Engineer: How does a nanobody grip a sheet surface where acidic and basic side chains surround a few nonpolar patches? That is the problem posed by this nuclear transport factor 2 domain-containing protein from Agaricineae.

The target sequence is: MPTRTRQLTSADIGKAKAWVQEMYRMADSNDVRMVPTFIDDNAVLYLSGSQSLTGRLALERLFQWEYGACARINHIIRDISAGQIYVELWVTYQFKNGLQQSFKYVATWHKSPEDQRASRVDLEGDFSQVFQELTTVAGPPPL

The starting nanobody is: DVQLQASGGGSVQAGGSLRLSCVASQNIVYKSIRGWYRQVPGSQRERVALIRGEDTNYAGSVEGRFTISRDNAKNSIYLQMNNLKPEDSAVYYCRAFKRKFYWGQGTQVTVSS

Predicted complex (target, then binder):
Amino acid sequence: MPTRTRQLTSADIGKAKAWVQEMYRMADSNDVRMVPTFIDDNAVLYLSGSQSLTGRLALERLFQWEYGACARINHIIRDISAGQIYVELWVTYQFKNGLQQSFKYVATWHKSPEDQRASRVDLEGDFSQVFQELTTVAGPPPL
Amino acid sequence: DVQLQASGGGSVQAGGSLRLSCVASQNIVYKSIRGWYRQVPGSQRERVALIRGEDTNYAGSVEGRFTISRDNAKNSIYLQMNNLKPEDSAVYYCRAFKRKFYWGQGTQVTVSS
């Protein structure tokens, strides 16, 4: 596939940043409507390079499961790039059983500047302990 | 655990070039993210260049001057740095992901006026 051929303007960078900030604001409100708002119906999520989940309904089920187990999820954006949207994050999960976990990860959102919704997201991070605790609180993940 | 060995740093005059190499001790999946970061004392590490599969990403301050590349047979990534400026002086770290993130030890780049 070709590399990106269009130079990004300051406006393009600003729009990508705003898109990411609004998406995480909605996600941090435990609002599953972030999925149809920001994610294409046939989008693919890749978790840690090996696991994938396809489609809006599957992603909604995953996020509903996650949100049901948590009192709060909070994403702090550490770095954003435009073009291919790379986001470096510090995330804190406050589970309903009172426990808390924080860690760094990278999200790469595949979205053309012309589109309102992403076609793919890649998550790279060590989600194993969070998945264990979500499972303890809310049962096995809908994967 | 993955061990990353970065090399190729050194001292160069402004306008010069250097090529950094980073060798991983294990195979890294083609679509897993890898890249280069840099740090000056007193600052946080900043992204320089990333590669995942065929996709690349560059910090604006290096775009057009730096090129990231990969040789999967050698478990390696590279950073070609051209037209170096004094503000490029930093310790350069490679990073790779395999179930978690791993960092190399860093290699010093010093660009004199």
């Amino acid at each position: 596939m070709p590399t990106r051929t269009r130079q990004l303007t300051s406006a393009d960078i600003g729009k990508a940043k705003a898109w990411v900030q609004e998406m995480y604001r909605m996600a941090d409100s435990n609002d599953v409507r972030m999925v149809p708002t920001f994610i294409d119906d046939n989008a693919v999520l890749y978790l840690s390079g090996s696991q994938s989940l396809t489609g809006r309904l599957a992603l909604e089920r995953l996020f509903q499961w996650e949100y049901g187990a948590c009192a709060r999820i909070n994403h702090i954006i550490r770095d954003i790039s435009a073009g291919q949207i790379y986001v470096e994050l510090w995330v804190t999960y406050q589970f309903k059983n009172g426990l808390q976990q924080s860690f760094k990860y990278v999200a790469t959102w595949h979205k053309s500047p012309e589109d309102q919704r992403a076609s793919r997201v890649d998550l790279e991070g060590d989600f194993s302990q969070v998945f264990q605790e979500l499972t303890t609180v809310a049962g096995p993940p809908p994967l | 655990d993955v061990q990353l060995q970065a090399s190729g740093g050194g001292s160069v005059q402004a306008g010069g070039s250097l090529r950094l190499s980073c060798v991983a001790s294990q195979n890294i999946v083609y679509k897993s993210i890898r890249g280069w970061y840099r740090q000056v004392p007193g600052s946080q590490r900043e992204r320089v260049a990333l590669i995942r599969g065929e996709d690349t990403n560059y910090a604006g301050s290096v775009e057009g001057r730096f090129t990231i590349s990969r040789d999967n047979a050698k478990n390696s990534i590279y950073l070609q740095m051209n037209n170096l400026k004094p503000e490029d002086s930093a310790v350069y770290y490679c990073r790779a992901f395999k179930r978690k993130f791993y960092w190399g030890q860093g290699t010093q780049v010093t660009v004199s006026s």

Analyst: It has to cover those patches while finding partners for the charges. Every structure and every gain, loss or tie discussed here is a computed estimate, with nothing measured. Numbering runs sequentially along each chain, without an antibody scheme.

Engineer: The first round is Y30S/I33T/R99G. Binder Tyr30 has no steady contact. Ile33, in CDR1, rests against target Tyr86 and Glu124 and makes a backbone hydrogen bond to the latter. Arg99, in CDR3, grazes target Gly125 and Asp126. What happens?

Analyst: The modelled interaction is essentially unchanged, so the starting design remains the parent sequence. Thr33 keeps the backbone bond and adds another hydrogen bond to target Glu124, but gives up the packing, perhaps an even trade. Ser30 and Gly99 contribute little contact.

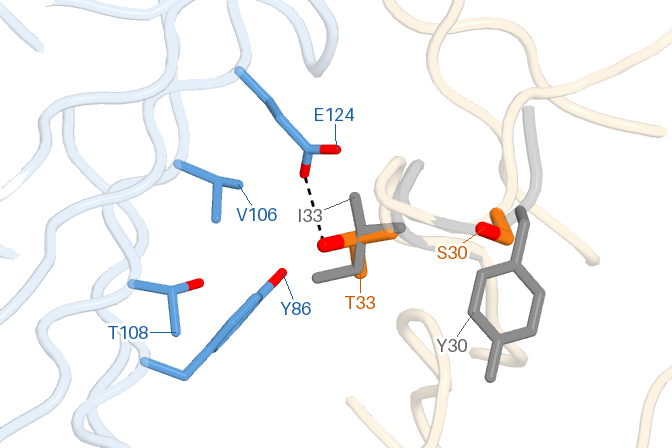
I33T and Y30S are shown with target Tyr86 and Glu124, with old side chains gray, new ones orange and target residues blue. Only one of the repeated predictions is pictured each time, with dashes for its possible hydrogen bonds; some don't hold up in repeat predictions, and the text doesn't count them.

Engineer: What about S32N/I33T/R99G? Binder Ser32 only brushes target Glu124.

Analyst: This variant is much less likely to bind, by the model, and has no reliable placement. Since the other two mutations were tolerated alongside Y30S, Asn32 is a suspect, though that comparison doesn't isolate it.

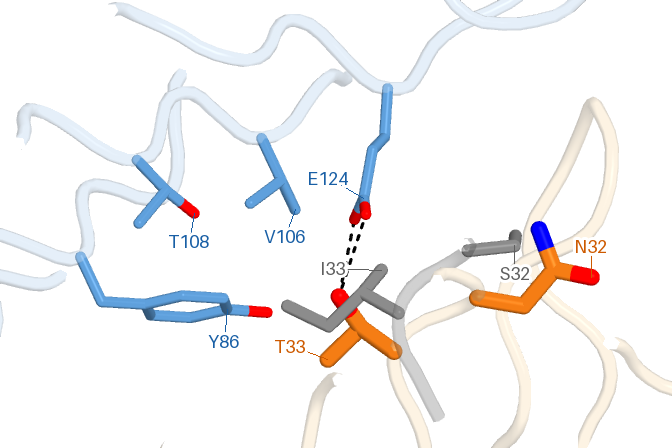
I33T and S32N appear with target Tyr86, Val106, Thr108 and Glu124.

Engineer: Next is T56A/N57I/F97I. In the binder's CDR2, Thr56 has no lasting contact and Asn57 hydrogen-bonds to target Ser81. Phe97, in CDR3, lies against target Ser48, Glu124 and Gly125.

Analyst: The modelled interaction gets far weaker, and the pose is uncertain. An isoleucine side chain cannot hydrogen-bond to target Ser81, which may matter, but the three effects can't be separated.

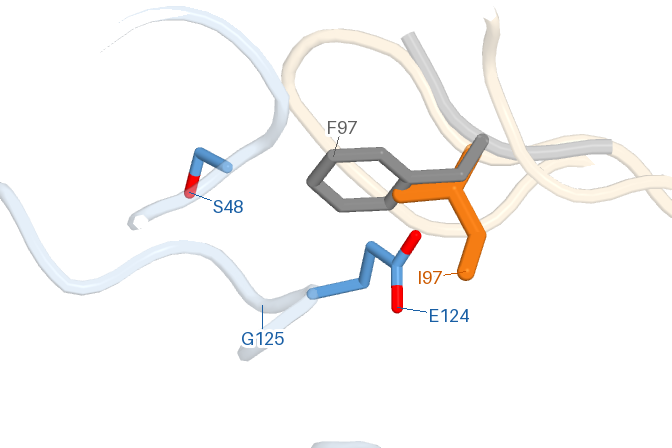
F97I is overlaid on the earlier design's pose, near target Ser48, Glu124 and Gly125.

Engineer: And N57H alone, replacing that same partner of target Ser81?

Analyst: Binding becomes much less likely, by the model, with no dependable pose. Histidine can form hydrogen bonds, but this parent sequence may not position its larger ring well.

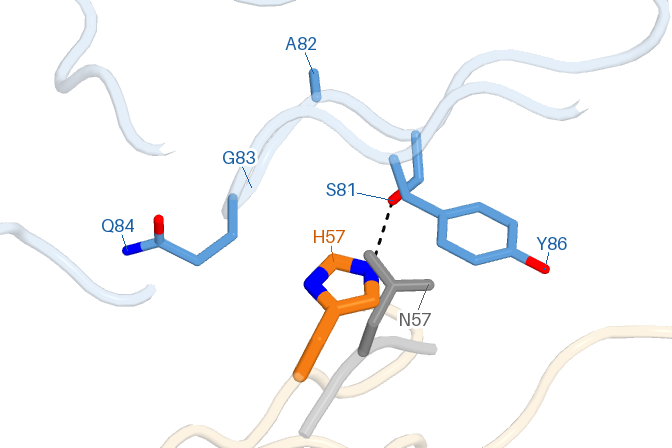
N57H is drawn with target Ser81, Ala82, Gln84 and Tyr86.

Engineer: Now take I33T/F97I/R99G, changing the binder's Ile33, Phe97 and Arg99, which all sit along the target's Glu124 to Asp126 stretch.

Analyst: The modelled interaction gets stronger, and this becomes the parent sequence. Thr33 makes both hydrogen bonds to target Glu124, Ile97 packs against target Val106 and Glu124, and Gly99 bonds backbone to backbone with target Asp126. Binder Phe101 trades target Glu124 for Lys104 and Tyr105, while binder Arg52 leaves target Thr108 and nears Arg120, a like charge. A smaller side chain at 97 and a flexible glycine plausibly let CDR3 settle differently, but the credit belongs to the combination.

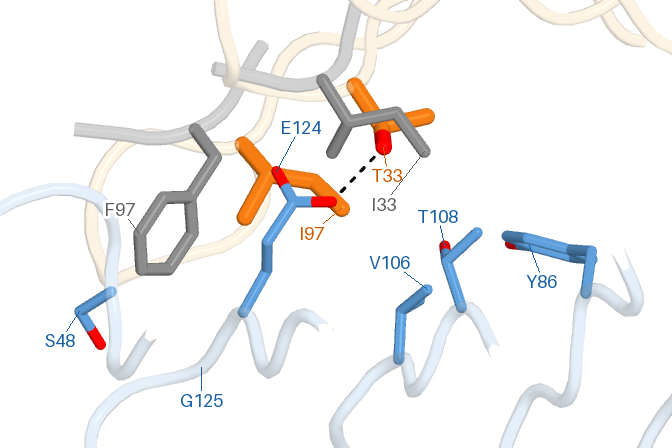
F97I and I33T are shown among target Ser48, Tyr86, Val106, Glu124 and Gly125.

Engineer: What does N57H do on this parent sequence, where binder Asn57 still bonds to target Ser81?

Analyst: Here the modelled interaction gets much stronger, and the mutation is kept. His57 retains the bond to target Ser81, packs against Ser81 and Tyr86, and hydrogen-bonds to the backbone of target Ala82. Its ring supplies both polar atoms and a flat surface. Given the opposite result earlier, the likely lesson is that it needs the fit created by the CDR1 and CDR3 mutations.

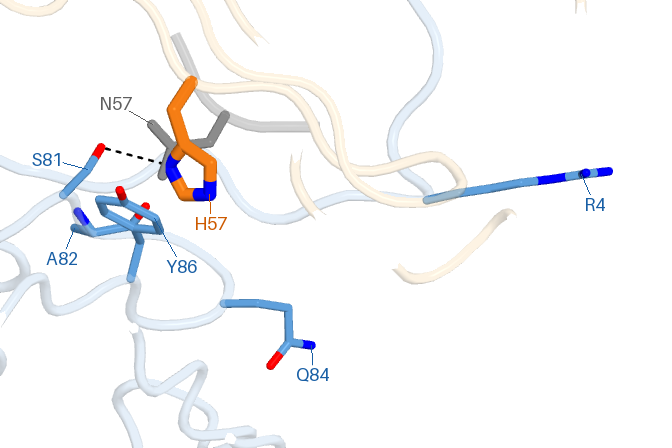
N57H appears beside target Ser81, Ala82, Gln84 and Tyr86.

Engineer: Consider L50P/R52N/F101I. Binder Leu50 leans on target Tyr86, Arg52 forms salt bridges with target Asp122 and Glu124, and Phe101 covers target Lys104, Tyr105 and Val106.

Analyst: The design is far less likely to bind, by the model, and finds no convincing pose. Proline may distort the binder's strand, asparagine cannot form salt bridges, and isoleucine lacks the broad ring. Any of these could contribute.

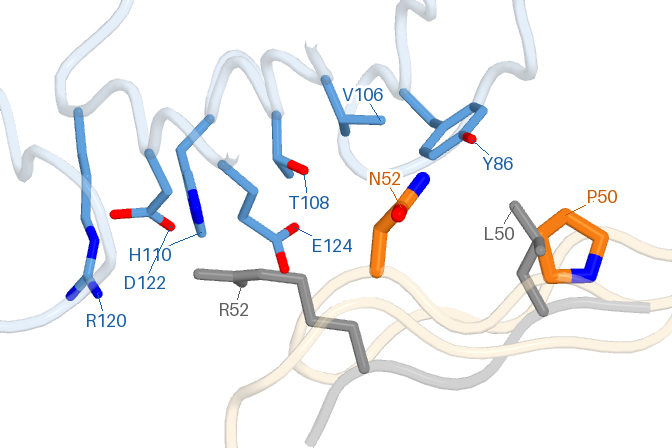
R52N and L50P are overlaid on the earlier design's pose, with target Tyr86, Arg120, Asp122 and Glu124.

Engineer: How about S32N/L50T/F101L? Binder Ser32 skims target Glu124, Leu50 meets target Tyr86, and Phe101 spans target Lys104 to Val106.

Analyst: A pose survives, but the modelled interaction gets much weaker. Asn32 and Thr50 keep similar contacts, whereas Leu101 only grazes target Lys104 and Gly125. The binder's framework gains contacts, through Tyr37 with target Glu88 and Arg47 with target Ser81 and Tyr86. However, binder His57 loses its hydrogen bonds, and Asp55 comes off target Gln84. Smaller side chains may let the whole binder shift.

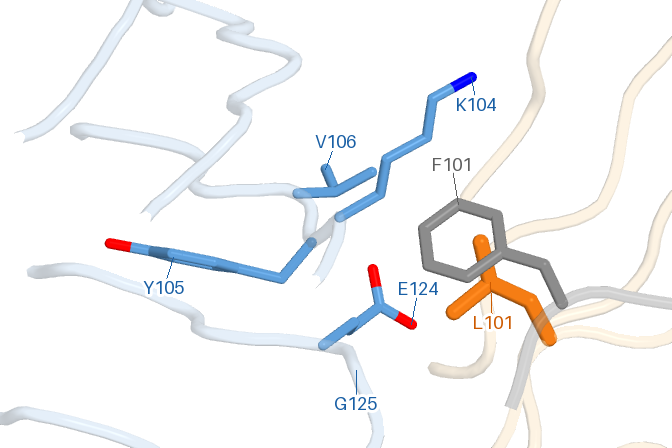
F101L is drawn with target Lys104, Tyr105, Val106 and Gly125.

Engineer: Then comes D55N/G99T/F101L. Binder Asp55 rests on target Gln84, Gly99 bonds to the backbone of target Asp126, and Phe101 has its same patch.

Analyst: Again the modelled interaction is far weaker, now without a trustworthy pose. Threonine may restrict a backbone shape that glycine allows, on top of the loss of the aromatic ring. The part played by Asn55 is unclear.

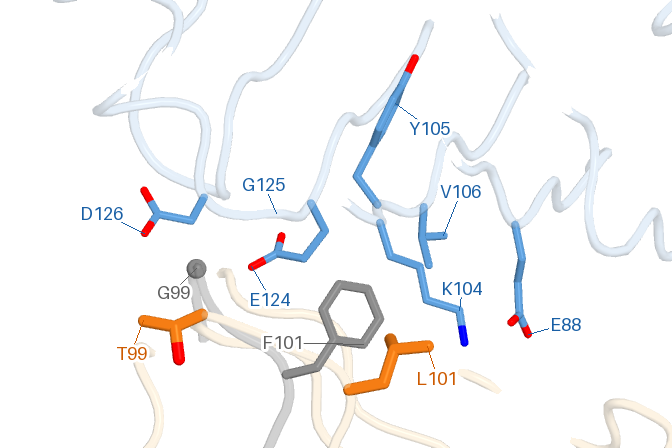
F101L and G99T are shown near target Lys104, Val106, Gly125 and Asp126.

Engineer: What of S32Y/L50M/F101K, at the binder positions touching target Glu124, Tyr86 and the Lys104 patch, respectively?

Analyst: By the model, it is much less likely to bind, and its placement is unresolved. Lys101 would bring a positive charge near target Lys104, and Tyr32 or Met50 might crowd their surroundings.

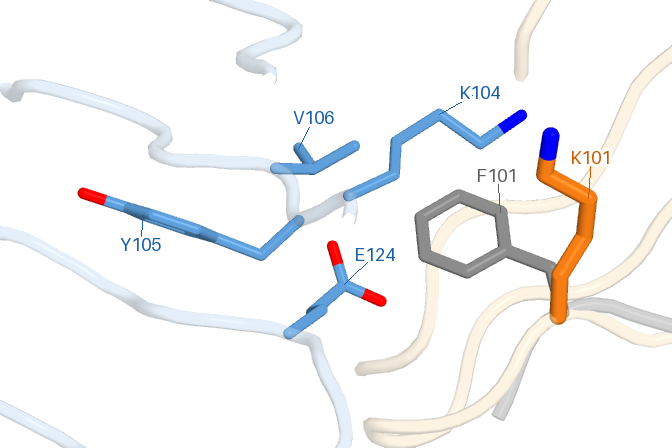
F101K is overlaid on the earlier design's pose, beside target Lys104, Tyr105 and Val106.

Engineer: In S32R/T33H/I97Y, all three original binder residues meet target Glu124: Ser32 lightly, Thr33 through hydrogen bonds, and Ile97 by packing that extends to target Val106.

Analyst: The modelled interaction weakens sharply, leaving no clear pose. Every replacement is larger, so crowding around that glutamate may outweigh any attraction from arginine.

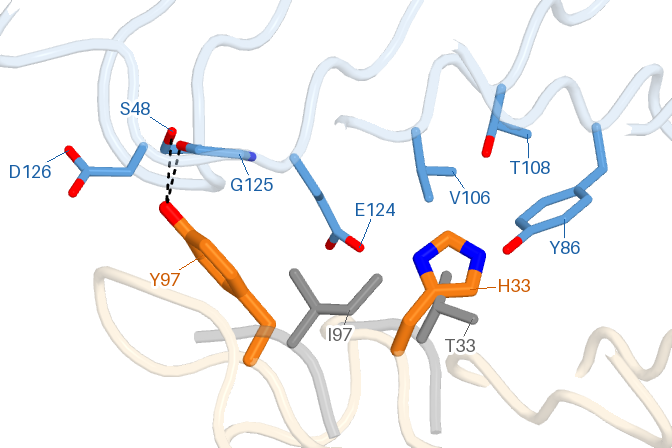
T33H and I97Y appear with target Tyr86, Val106 and Glu124.

Engineer: And L50R/R95T/I97P? Binder Leu50 and Ile97 cover target Tyr86 and Val106. Arg95, in CDR3, hydrogen-bonds to target Tyr86 and pairs with Glu88, despite nearby target Lys104.

Analyst: That is far less likely to bind, by the model, with no settled pose. It removes a salt bridge, puts charge at a packing position and constrains CDR3 with proline, all plausible costs.

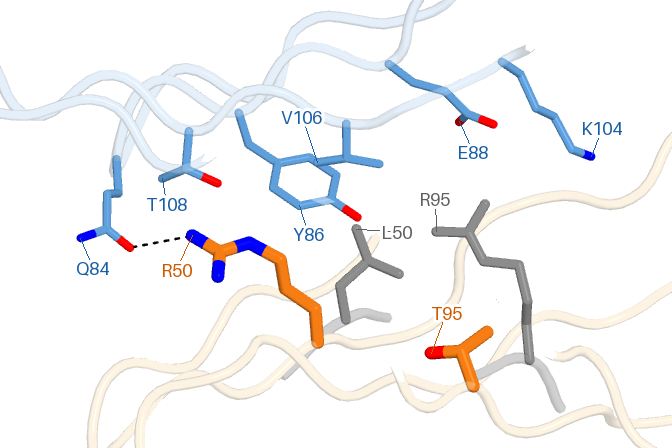
L50R and R95T are drawn with target Tyr86, Glu88, Lys104 and Val106.

Engineer: Take K31R/T33F/R95K. Binder Lys31 brushes target Glu124, Thr33 bonds to it, and Arg95 links target Tyr86 and Glu88.

Analyst: Although the charges are preserved, the modelled interaction gets much weaker and the pose is doubtful. Phe33 lacks threonine's hydroxyl, and lysine may not reach both of Arg95's partners.

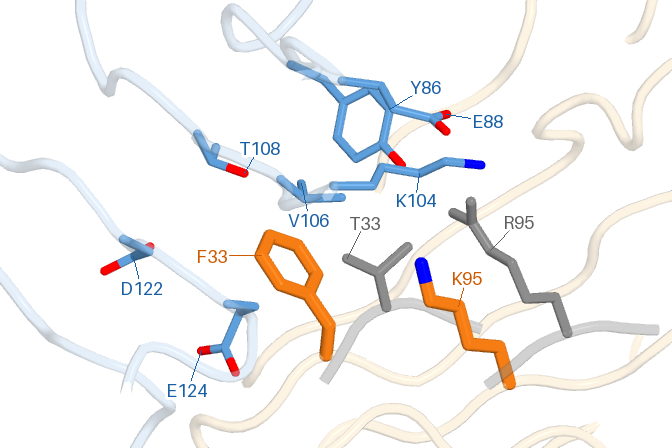
T33F and R95K are shown near target Tyr86, Glu88 and Glu124.

Engineer: What follows from S32G/H57V/F101L? Binder Ser32 lies at the edge of target Glu124, His57 engages target Ser81, Ala82 and Tyr86, and Phe101 lies over target Lys104 to Val106.

Analyst: The chance of binding falls steeply, by the model, and no firm pose emerges. Valine cannot reproduce histidine's hydrogen bonds, and leucine probably covers less surface than phenylalanine.

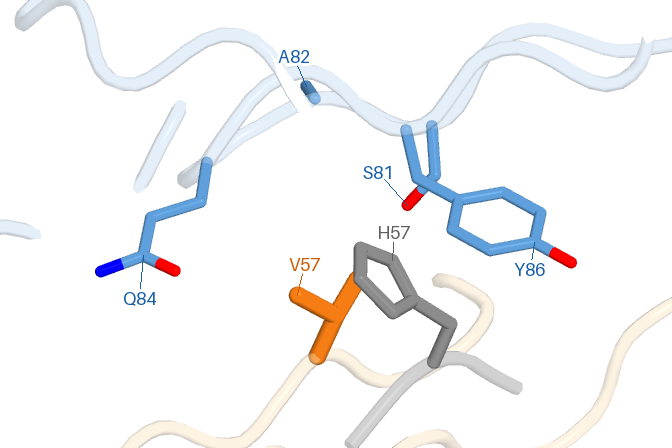
H57V appears with target Ser81, Ala82, Gln84 and Tyr86.

Engineer: How does V29P/R52K/G53S fare? Binder Val29 and Gly53 have no steady contacts, while Arg52 pairs with target Asp122 and Glu124, close to target Arg120.

Analyst: The modelled interaction gets stronger, and all three mutations are kept. Lys52 holds the salt bridge to target Asp122, loses the one to Glu124, and packs against Thr108 and Asp122, still near Arg120. Pro29 and Ser53 make no steady contact, though they might stiffen their loops. The contacts alone don't explain the gain.

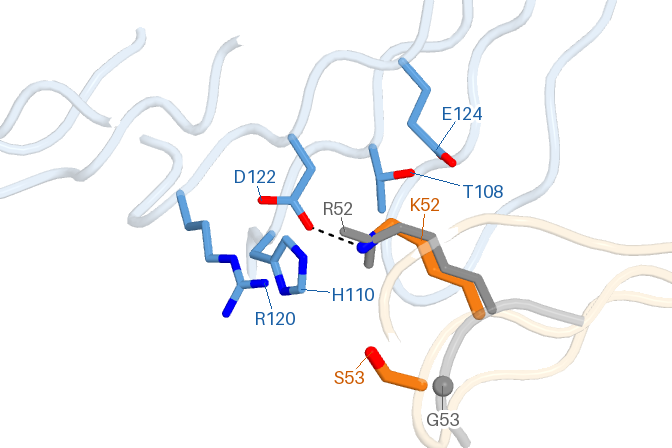
R52K and G53S are drawn with target Thr108, Arg120, Asp122 and Glu124.

Engineer: Which design comes out best overall?

Analyst: That last one, carrying V29P/I33T/R52K/G53S/N57H/F97I/R99G. It is far more likely to bind than the start, by the model, and its predicted interface is confident.

Its sequence is: DVQLQASGGGSVQAGGSLRLSCVASQNIPYKSTRGWYRQVPGSQRERVALIKSEDTHYAGSVEGRFTISRDNAKNSIYLQMNNLKPEDSAVYYCRAIKGKFYWGQGTQVTVSS

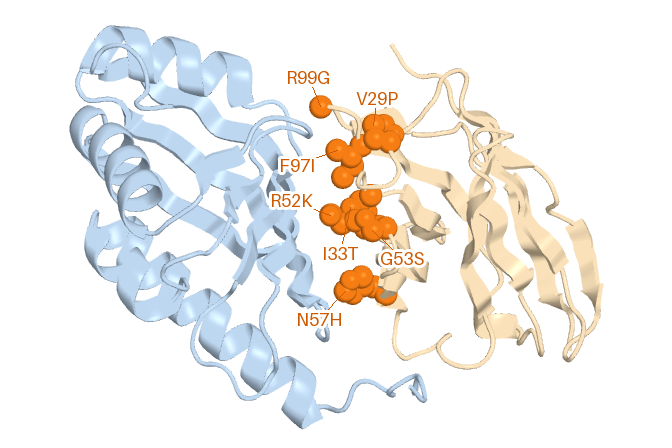
The final complex shows the target in pale blue and the binder in pale orange, with side chains that differ from the start as orange spheres.

Engineer: So what does this target want from a binder?

Analyst: The predictions favor positive partners for its acids: binder Arg47 for target Asp79, Arg95 for Glu88, and Lys52 for Asp122. Binder Tyr37 adds a hydrogen bond to target Glu88, and the small, polar Thr33 suits target Glu124. Packing comes from binder Leu50 on target Tyr86, Ile97 on Val106, and the aromatic Phe101 across Lys104 to Val106, while binder Gly99 meets the backbone of target Asp126. With those CDR1 and CDR3 residues in place, histidine is favored at binder position 57, against target Ser81 and Tyr86.

The predictions disfavor combinations that crowd target Glu124, remove the ring at binder position 101, put purely nonpolar side chains at 57, or bring proline or charge into packing positions. Those warnings come from grouped mutations, so they are tentative for any one position. Even a single mutation, as N57H shows, can reverse its predicted effect when the parent sequence changes.